Redesigning a nanobody against a Sphingobacterium response regulator

The target is a DNA-binding response regulator of the NarL/FixJ family from an unclassified Sphingobacterium, possibly a single domain of the protein. Its site spans strands, helices and loops, and mixes hydrophobic side chains, charged groups and accessible backbone.

Target sequence: MKSSIFIDGQIGIRIVDDSAIYRRLLSLLIEKDDRFLLLGVFNSGYDLISNMKDTCFSPSVCLLDILMPKYNGVETSRLLQINYPNIISYGLSTLHDGLMVQQMYQNGVKQVFQKGNYQLAYFLDVIYDDCSKIMD

Starting binder, a 120-residue nanobody: EVQLVESGGGLVQAGGSLRLSCAASGFTSTIYLSYWYRQAPGKEREWVAAITYKGRTAYADSVKGRFTISRDNSKNTVYLQMNSLKPEDTAVYYCNVNMITDDFTQKSYWGQGTQVTVSS

Numbering runs sequentially along each chain and follows no antibody scheme. All structures and effects on binding are computed predictions, not measurements. Each mutant is built from, and compared with, the best design so far, called the incumbent. Residues belong to the binder unless marked as the target's.

At the start, CDR1 lies against target E31 and L39, CDR2 reaches target Q10 and the region around target D33, and CDR3 meets target R23, R24, V41 and N43. The framework also takes part through Y37, W47 and K64.

The binder is first modified through Y59T+D103N, and its predicted affinity holds about steady. T59 hydrogen-bonds to target D8, which tyrosine only grazes, and N103 keeps the backbone bond to target R23. The added contacts bring no net benefit, so the starting design remains the incumbent.

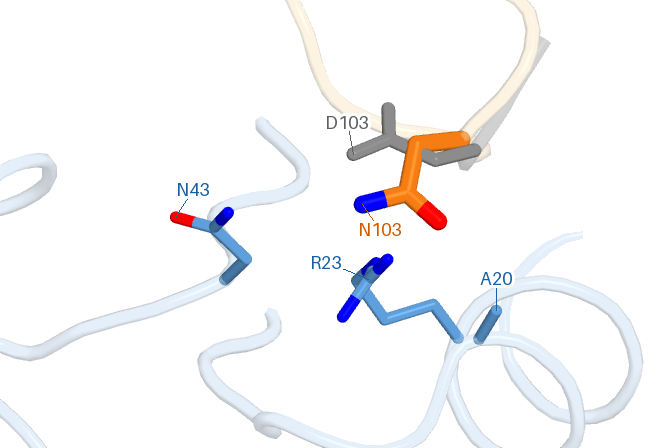
D103N is shown with the old side chain in gray, the new one in orange, and target A20, R23 and N43 in blue. In every panel, a dashed line is a polar contact in that particular model; only those that persist from model to model count as bonds in the text.

After R56A+Y59E, predicted affinity is lower. R56 hydrogen-bonds to target Q10 and to the backbone of target D33 and F36, which a methyl side chain cannot do. Glutamate may also repel target D8, but the mutant cannot be placed reliably, so both explanations are inferences.

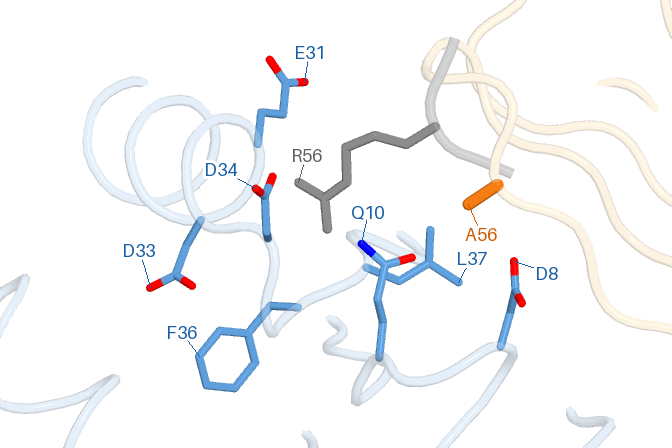
R56A is shown with target Q10, D33, D34 and F36.

The Y53S+R56K mutant is predicted to bind better, and becomes the incumbent. S53 gives up tyrosine's packing against target E31. K56 takes over that packing and, while losing the bond to target Q10, bonds to the backbone of target I30, E31, D33 and F36. Its compact ammonium group plausibly suits this cluster of carbonyls, although neither mutation is tested alone.

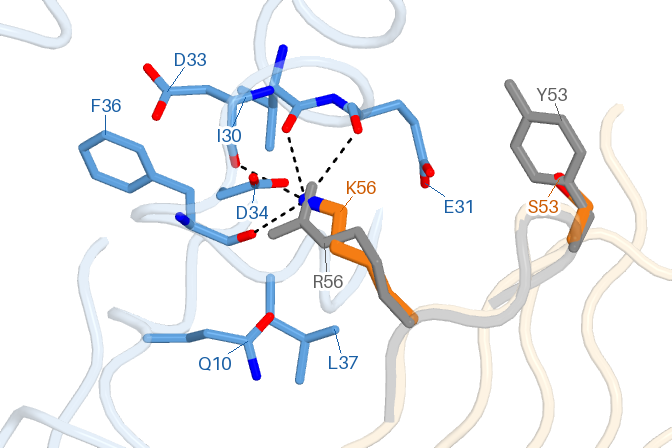
R56K and Y53S are shown with target I30, E31, D33 and F36.

The K56I+Y59E+T105I mutant is expected to bind far less tightly than the incumbent. No trustworthy arrangement of the complex emerges. Isoleucine can reproduce neither the bonds from K56 to the target backbone nor the bond from T105 to target R23, and an acid again replaces a residue near target D8.

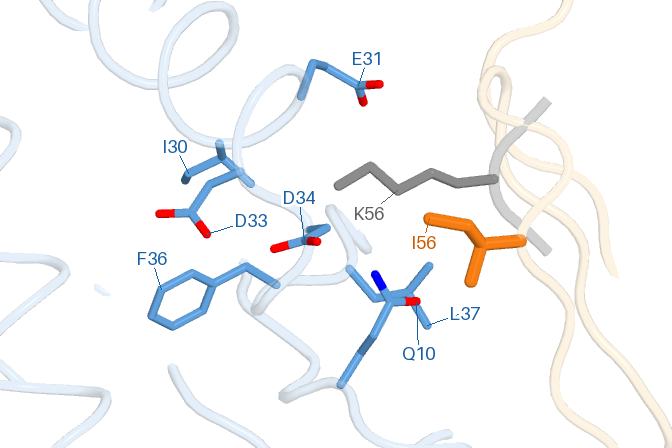
K56I is shown with target I30, E31, D33 and F36.

When introduced into the incumbent, A58H+Y59R impairs predicted binding. H58 rests against target I7 and L37, but position 59 loses its backbone bond to target D8. K56 also loses its bonds to target I30, E31 and D33, suggesting that the pair unsettles CDR2.

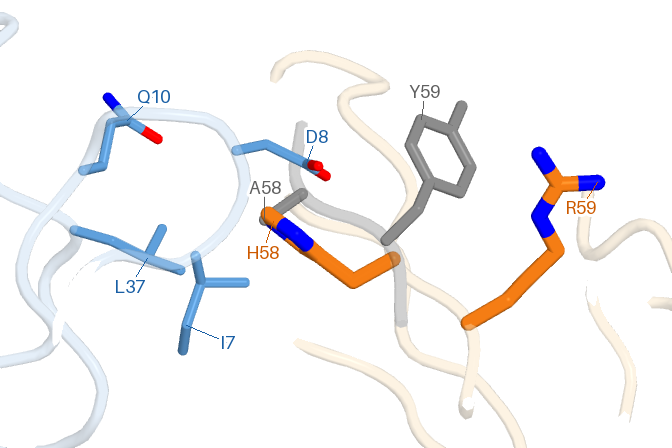
A58H and Y59R are shown with target I7, D8, Q10 and L37.

The binder is next modified through Y32G+T105V, and its predicted affinity rises. Glycine abandons tyrosine's contacts with target E31 and L38, and valine trades a hydrogen bond to target R23 for packing against it. L33 now reaches target L38, and F104 reaches target A20. Closer nonpolar contact may outweigh the lost bonds, and both mutations are carried forward.

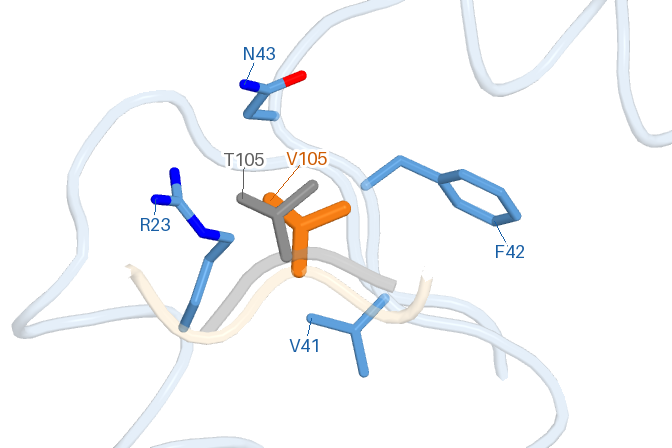
T105V is shown with target R23, V41, F42 and N43.

After L33W+T57I, computed affinity is lower. Tryptophan bonds to the backbone of target L39 and reaches target V41, but gives up leucine's contact with target L38. Position 57 stays marginal. F104 leaves target A20, so the bulky ring may shift how the binder sits.

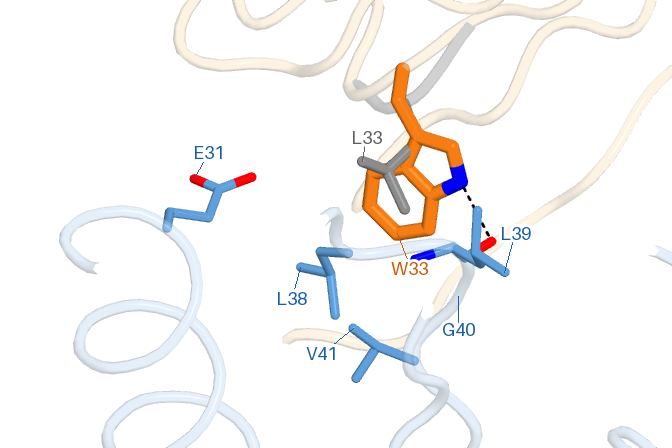
L33W is shown with target L38, L39, G40 and V41.

The T30R+T52L+F104Y mutant is predicted to bind far worse. R30 makes no lasting contact, and L52 settles against target L37. Y104 loses phenylalanine's contact with target A20, keeps target R24, and adds target R23 and S27. These mostly added contacts do not explain so large a drop.

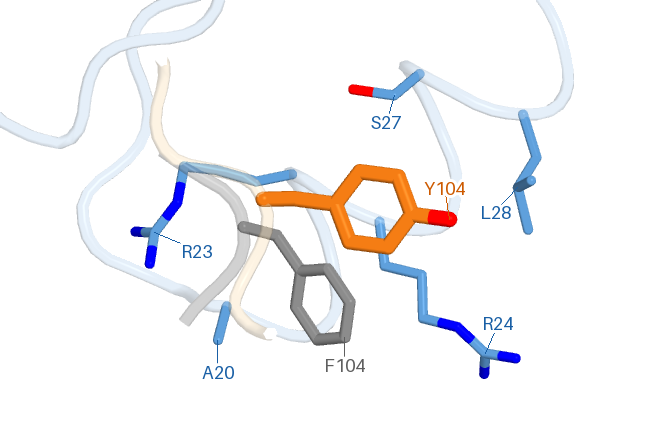
F104Y is shown with target A20, R23, R24 and S27.

The F104Y+V105R+S108F mutant is modelled as binding far less tightly than the incumbent. Y104 retains target A20 this time, and F108 gains packing against target G40 and F42. R105, however, puts a positive charge beside target R23, and that repulsion is a plausible contributor.

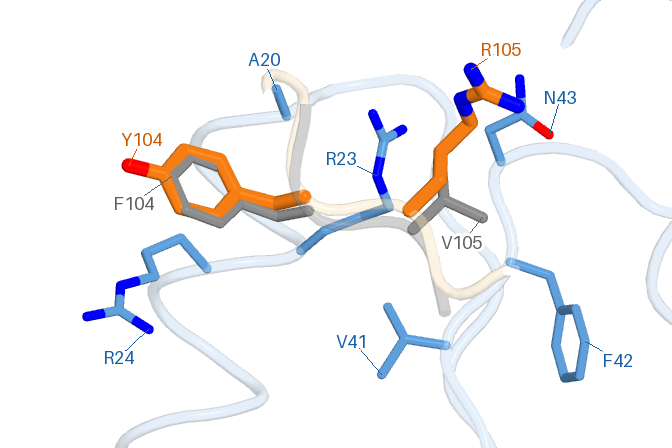
F104Y and V105R are shown with target A20, R23, R24 and N43.

Introducing Y59W+F104L greatly impairs predicted binding. The mutant has no dependable placement, so its contacts are unknown. Leucine removes the flat ring lying against target A20 and R24, while tryptophan adds bulk where the binder backbone bonds to target D8. Either could matter.

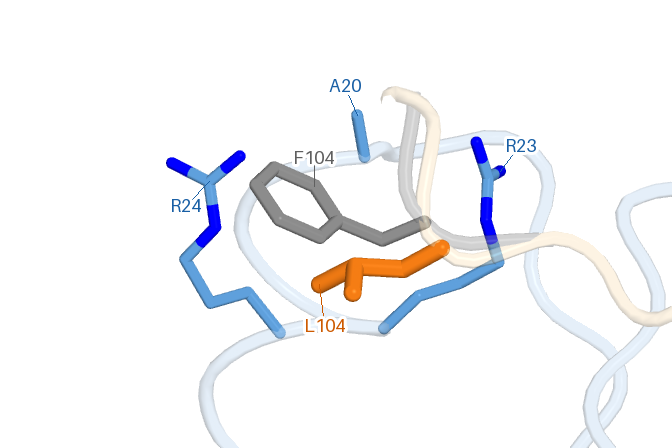
F104L is shown with target A20, R23 and R24.

The binder is altered through F104Y+V105I, and its predicted affinity falls sharply. Isoleucine touches target R23 and N43 just as valine does. Y104 exchanges target A20 for target R23, and K64 loses its packing against target D8. The pair adds only a hydroxyl and a methylene, suggesting little tolerance in this part of CDR3.

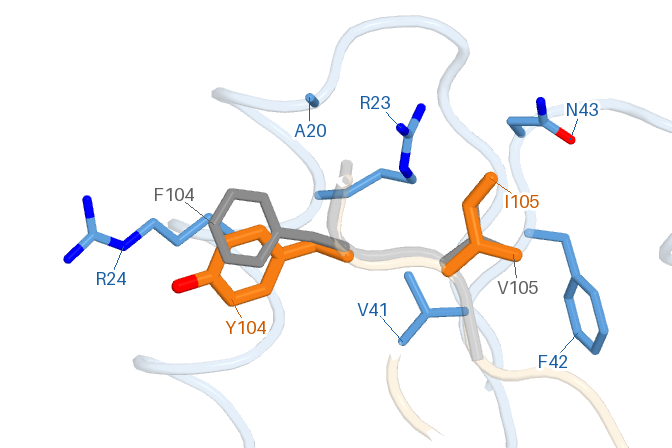
F104Y and V105I are shown with target A20, R23, R24 and N43.

After T57S+D103E, predicted affinity is much lower. Position 57 remains peripheral. In the incumbent, D103 forms a salt bridge with target R23, whereas E103 keeps only the backbone bond, so side-chain length may matter as well as charge. Packing against target D8, A20 and L38 is lost too.

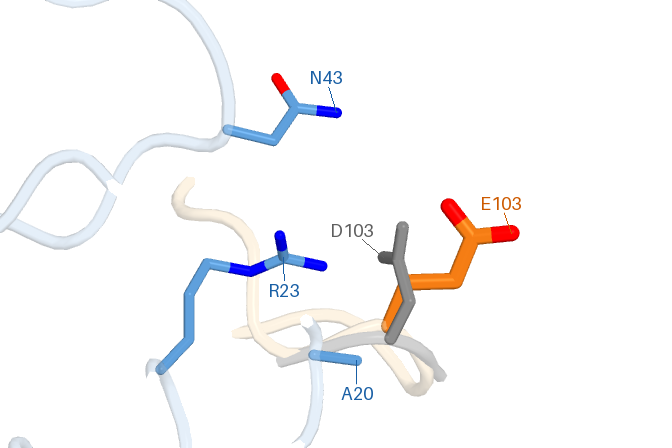
D103E is shown with target A20, R23 and N43.

The L33M+Y35M+Y59K mutant is predicted to bind better, and becomes the incumbent. M33 lies against target L37 and L39, where leucine covers target L38 through G40. M35 gives up tyrosine's bond to the backbone of target L39 and meets target F57, while K59 preserves the backbone bond to target D8. Flexible methionines may fit this hydrophobic surface well, but the gain belongs to the three mutations together.

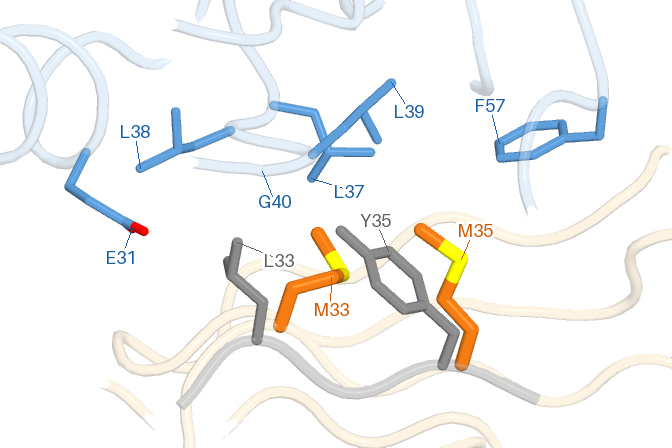
L33M and Y35M are shown with target L37, L38, L39 and F57.

The G32L+M35Y mutant is expected to bind far less tightly than this incumbent. L32 reaches target L38, and Y35 leaves target F57 to recover its bond to target L39. Meanwhile, K59 loses its bond to target D8 and D103 its salt bridge with target R23. Bulk in CDR1 may come at the expense of the other loops.

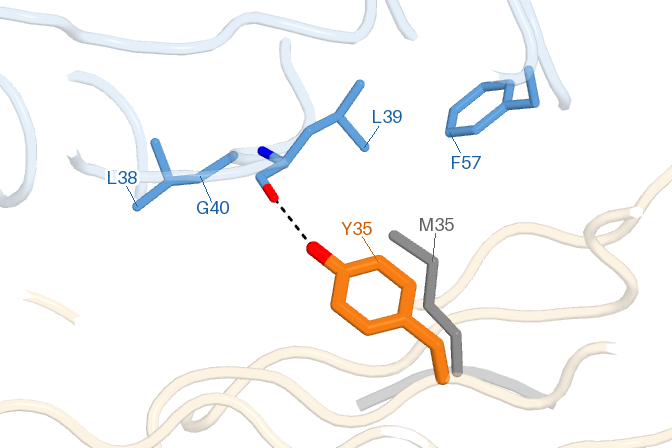
M35Y is shown with target L38, L39, G40 and F57.

When introduced, T52V+F104Y impairs modelled binding. Valine resembles threonine in shape yet loses its contact with target L37, while Y104 keeps the same partners as phenylalanine. M35 also leaves target F57 and K56 loses its bond to target E31, which may contribute to the decline.

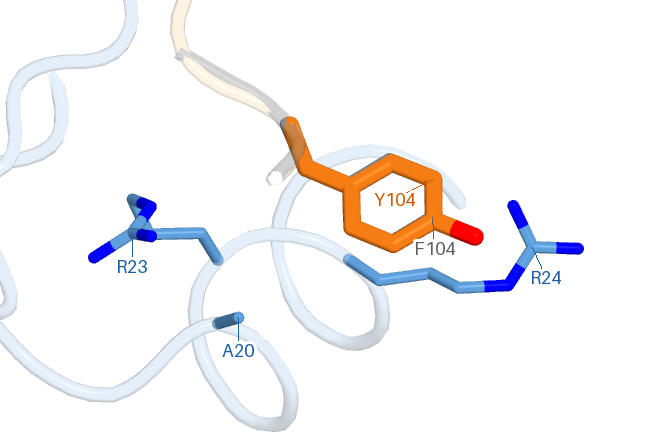
F104Y is shown with target A20, R23 and R24.

The binder is modified through M33L+M35Y+Q106M, and its predicted affinity falls steeply. M106 preserves the backbone pairing with target V41. Both restored CDR1 residues touch target L39, but the methionines' contacts with target L37 and F57 are gone, consistent with a benefit from that wider hydrophobic coverage.

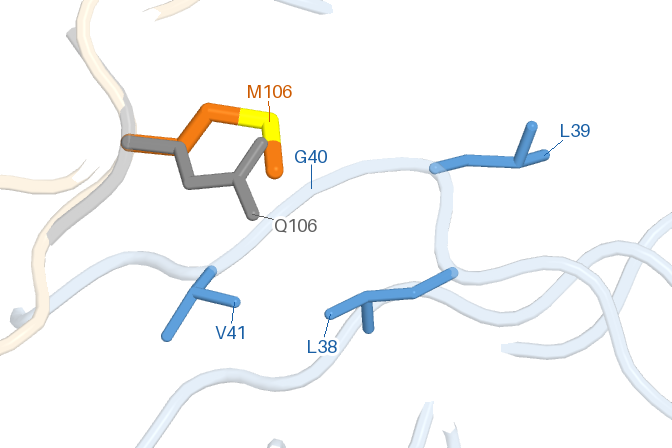
Q106M is shown with target L38, L39, G40 and V41.

After S53N+A58Q+F104G, computed affinity is far lower, and the geometry of the complex is uncertain. Glycine removes the ring that covers target A20, R23 and R24 and may loosen CDR3. Glutamine could also crowd the place where A58 meets target D8.

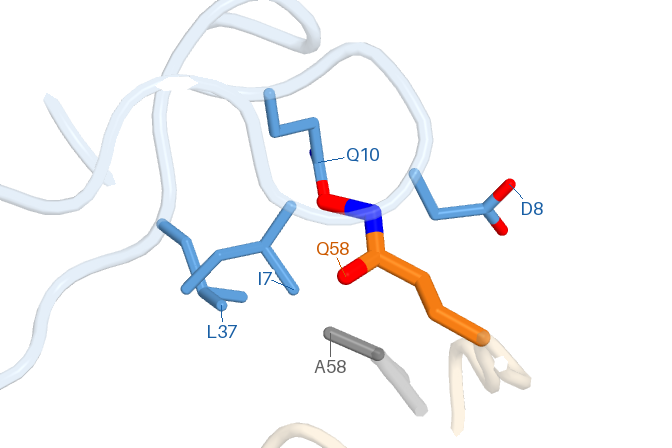
A58Q is shown with target I7, D8, Q10 and L37.

The T52L+T101D mutant is predicted to bind far worse. L52 still touches target L37, and position 101 makes no stable contact in either form. K56 shifts its bonding from target E31 to target D34, while M35 and W47 both lose target F57. The larger leucine may displace the binder, though an indirect effect of D101 is possible.

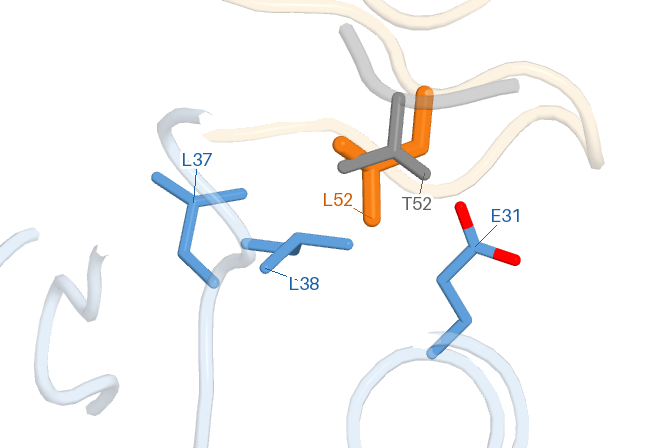
T52L is shown with target E31, L37 and L38.

The best design overall is therefore Y32G+L33M+Y35M+Y53S+R56K+Y59K+T105V. Its interface is modelled with confidence, and it is predicted to bind far better than the start.

Final sequence: EVQLVESGGGLVQAGGSLRLSCAASGFTSTIGMSMWYRQAPGKEREWVAAITSKGKTAKADSVKGRFTISRDNSKNTVYLQMNSLKPEDTAVYYCNVNMITDDFVQKSYWGQGTQVTVSS

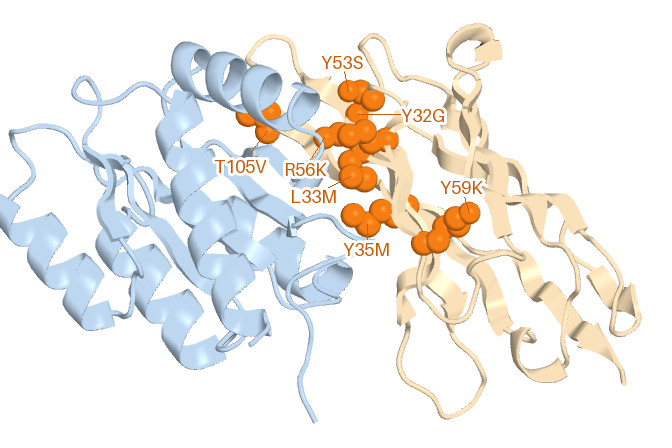
The final complex shows the target in pale blue and the binder in pale orange, with side chains that differ from the start as orange spheres.

For this target, the predictions favor a hydrophobic patch supported by polar anchors, with the caution that every mutation was tested in company. Flexible, nonpolar M33 and M35 cover target L37, L39 and F57, helped by the small T52 and framework W47. K56 offers a positive hydrogen-bond donor to the backbone of target I30, E31, D33 and F36. Target D8 is held by A58, the backbone of K59 and a salt bridge from K64, while framework Y37 and W110 meet target T55 and D54. Around target R23, the favored set is a short acid at 103, phenylalanine at 104 and a compact, nonpolar valine at 105, with the Q106 backbone paired to target V41. Small residues suffice at 32 and 53.

The predictions disfavor combinations that put a nonpolar residue at 56, an acid at 59, a larger residue at 58, leucine or valine at 52, glutamate at 103 or a positive charge at 105. The same holds for those that restore Y35 or replace F104, even with tyrosine. They tend to favor keeping the contacts of all three loops intact over adding a local hydrogen bond or a larger side chain.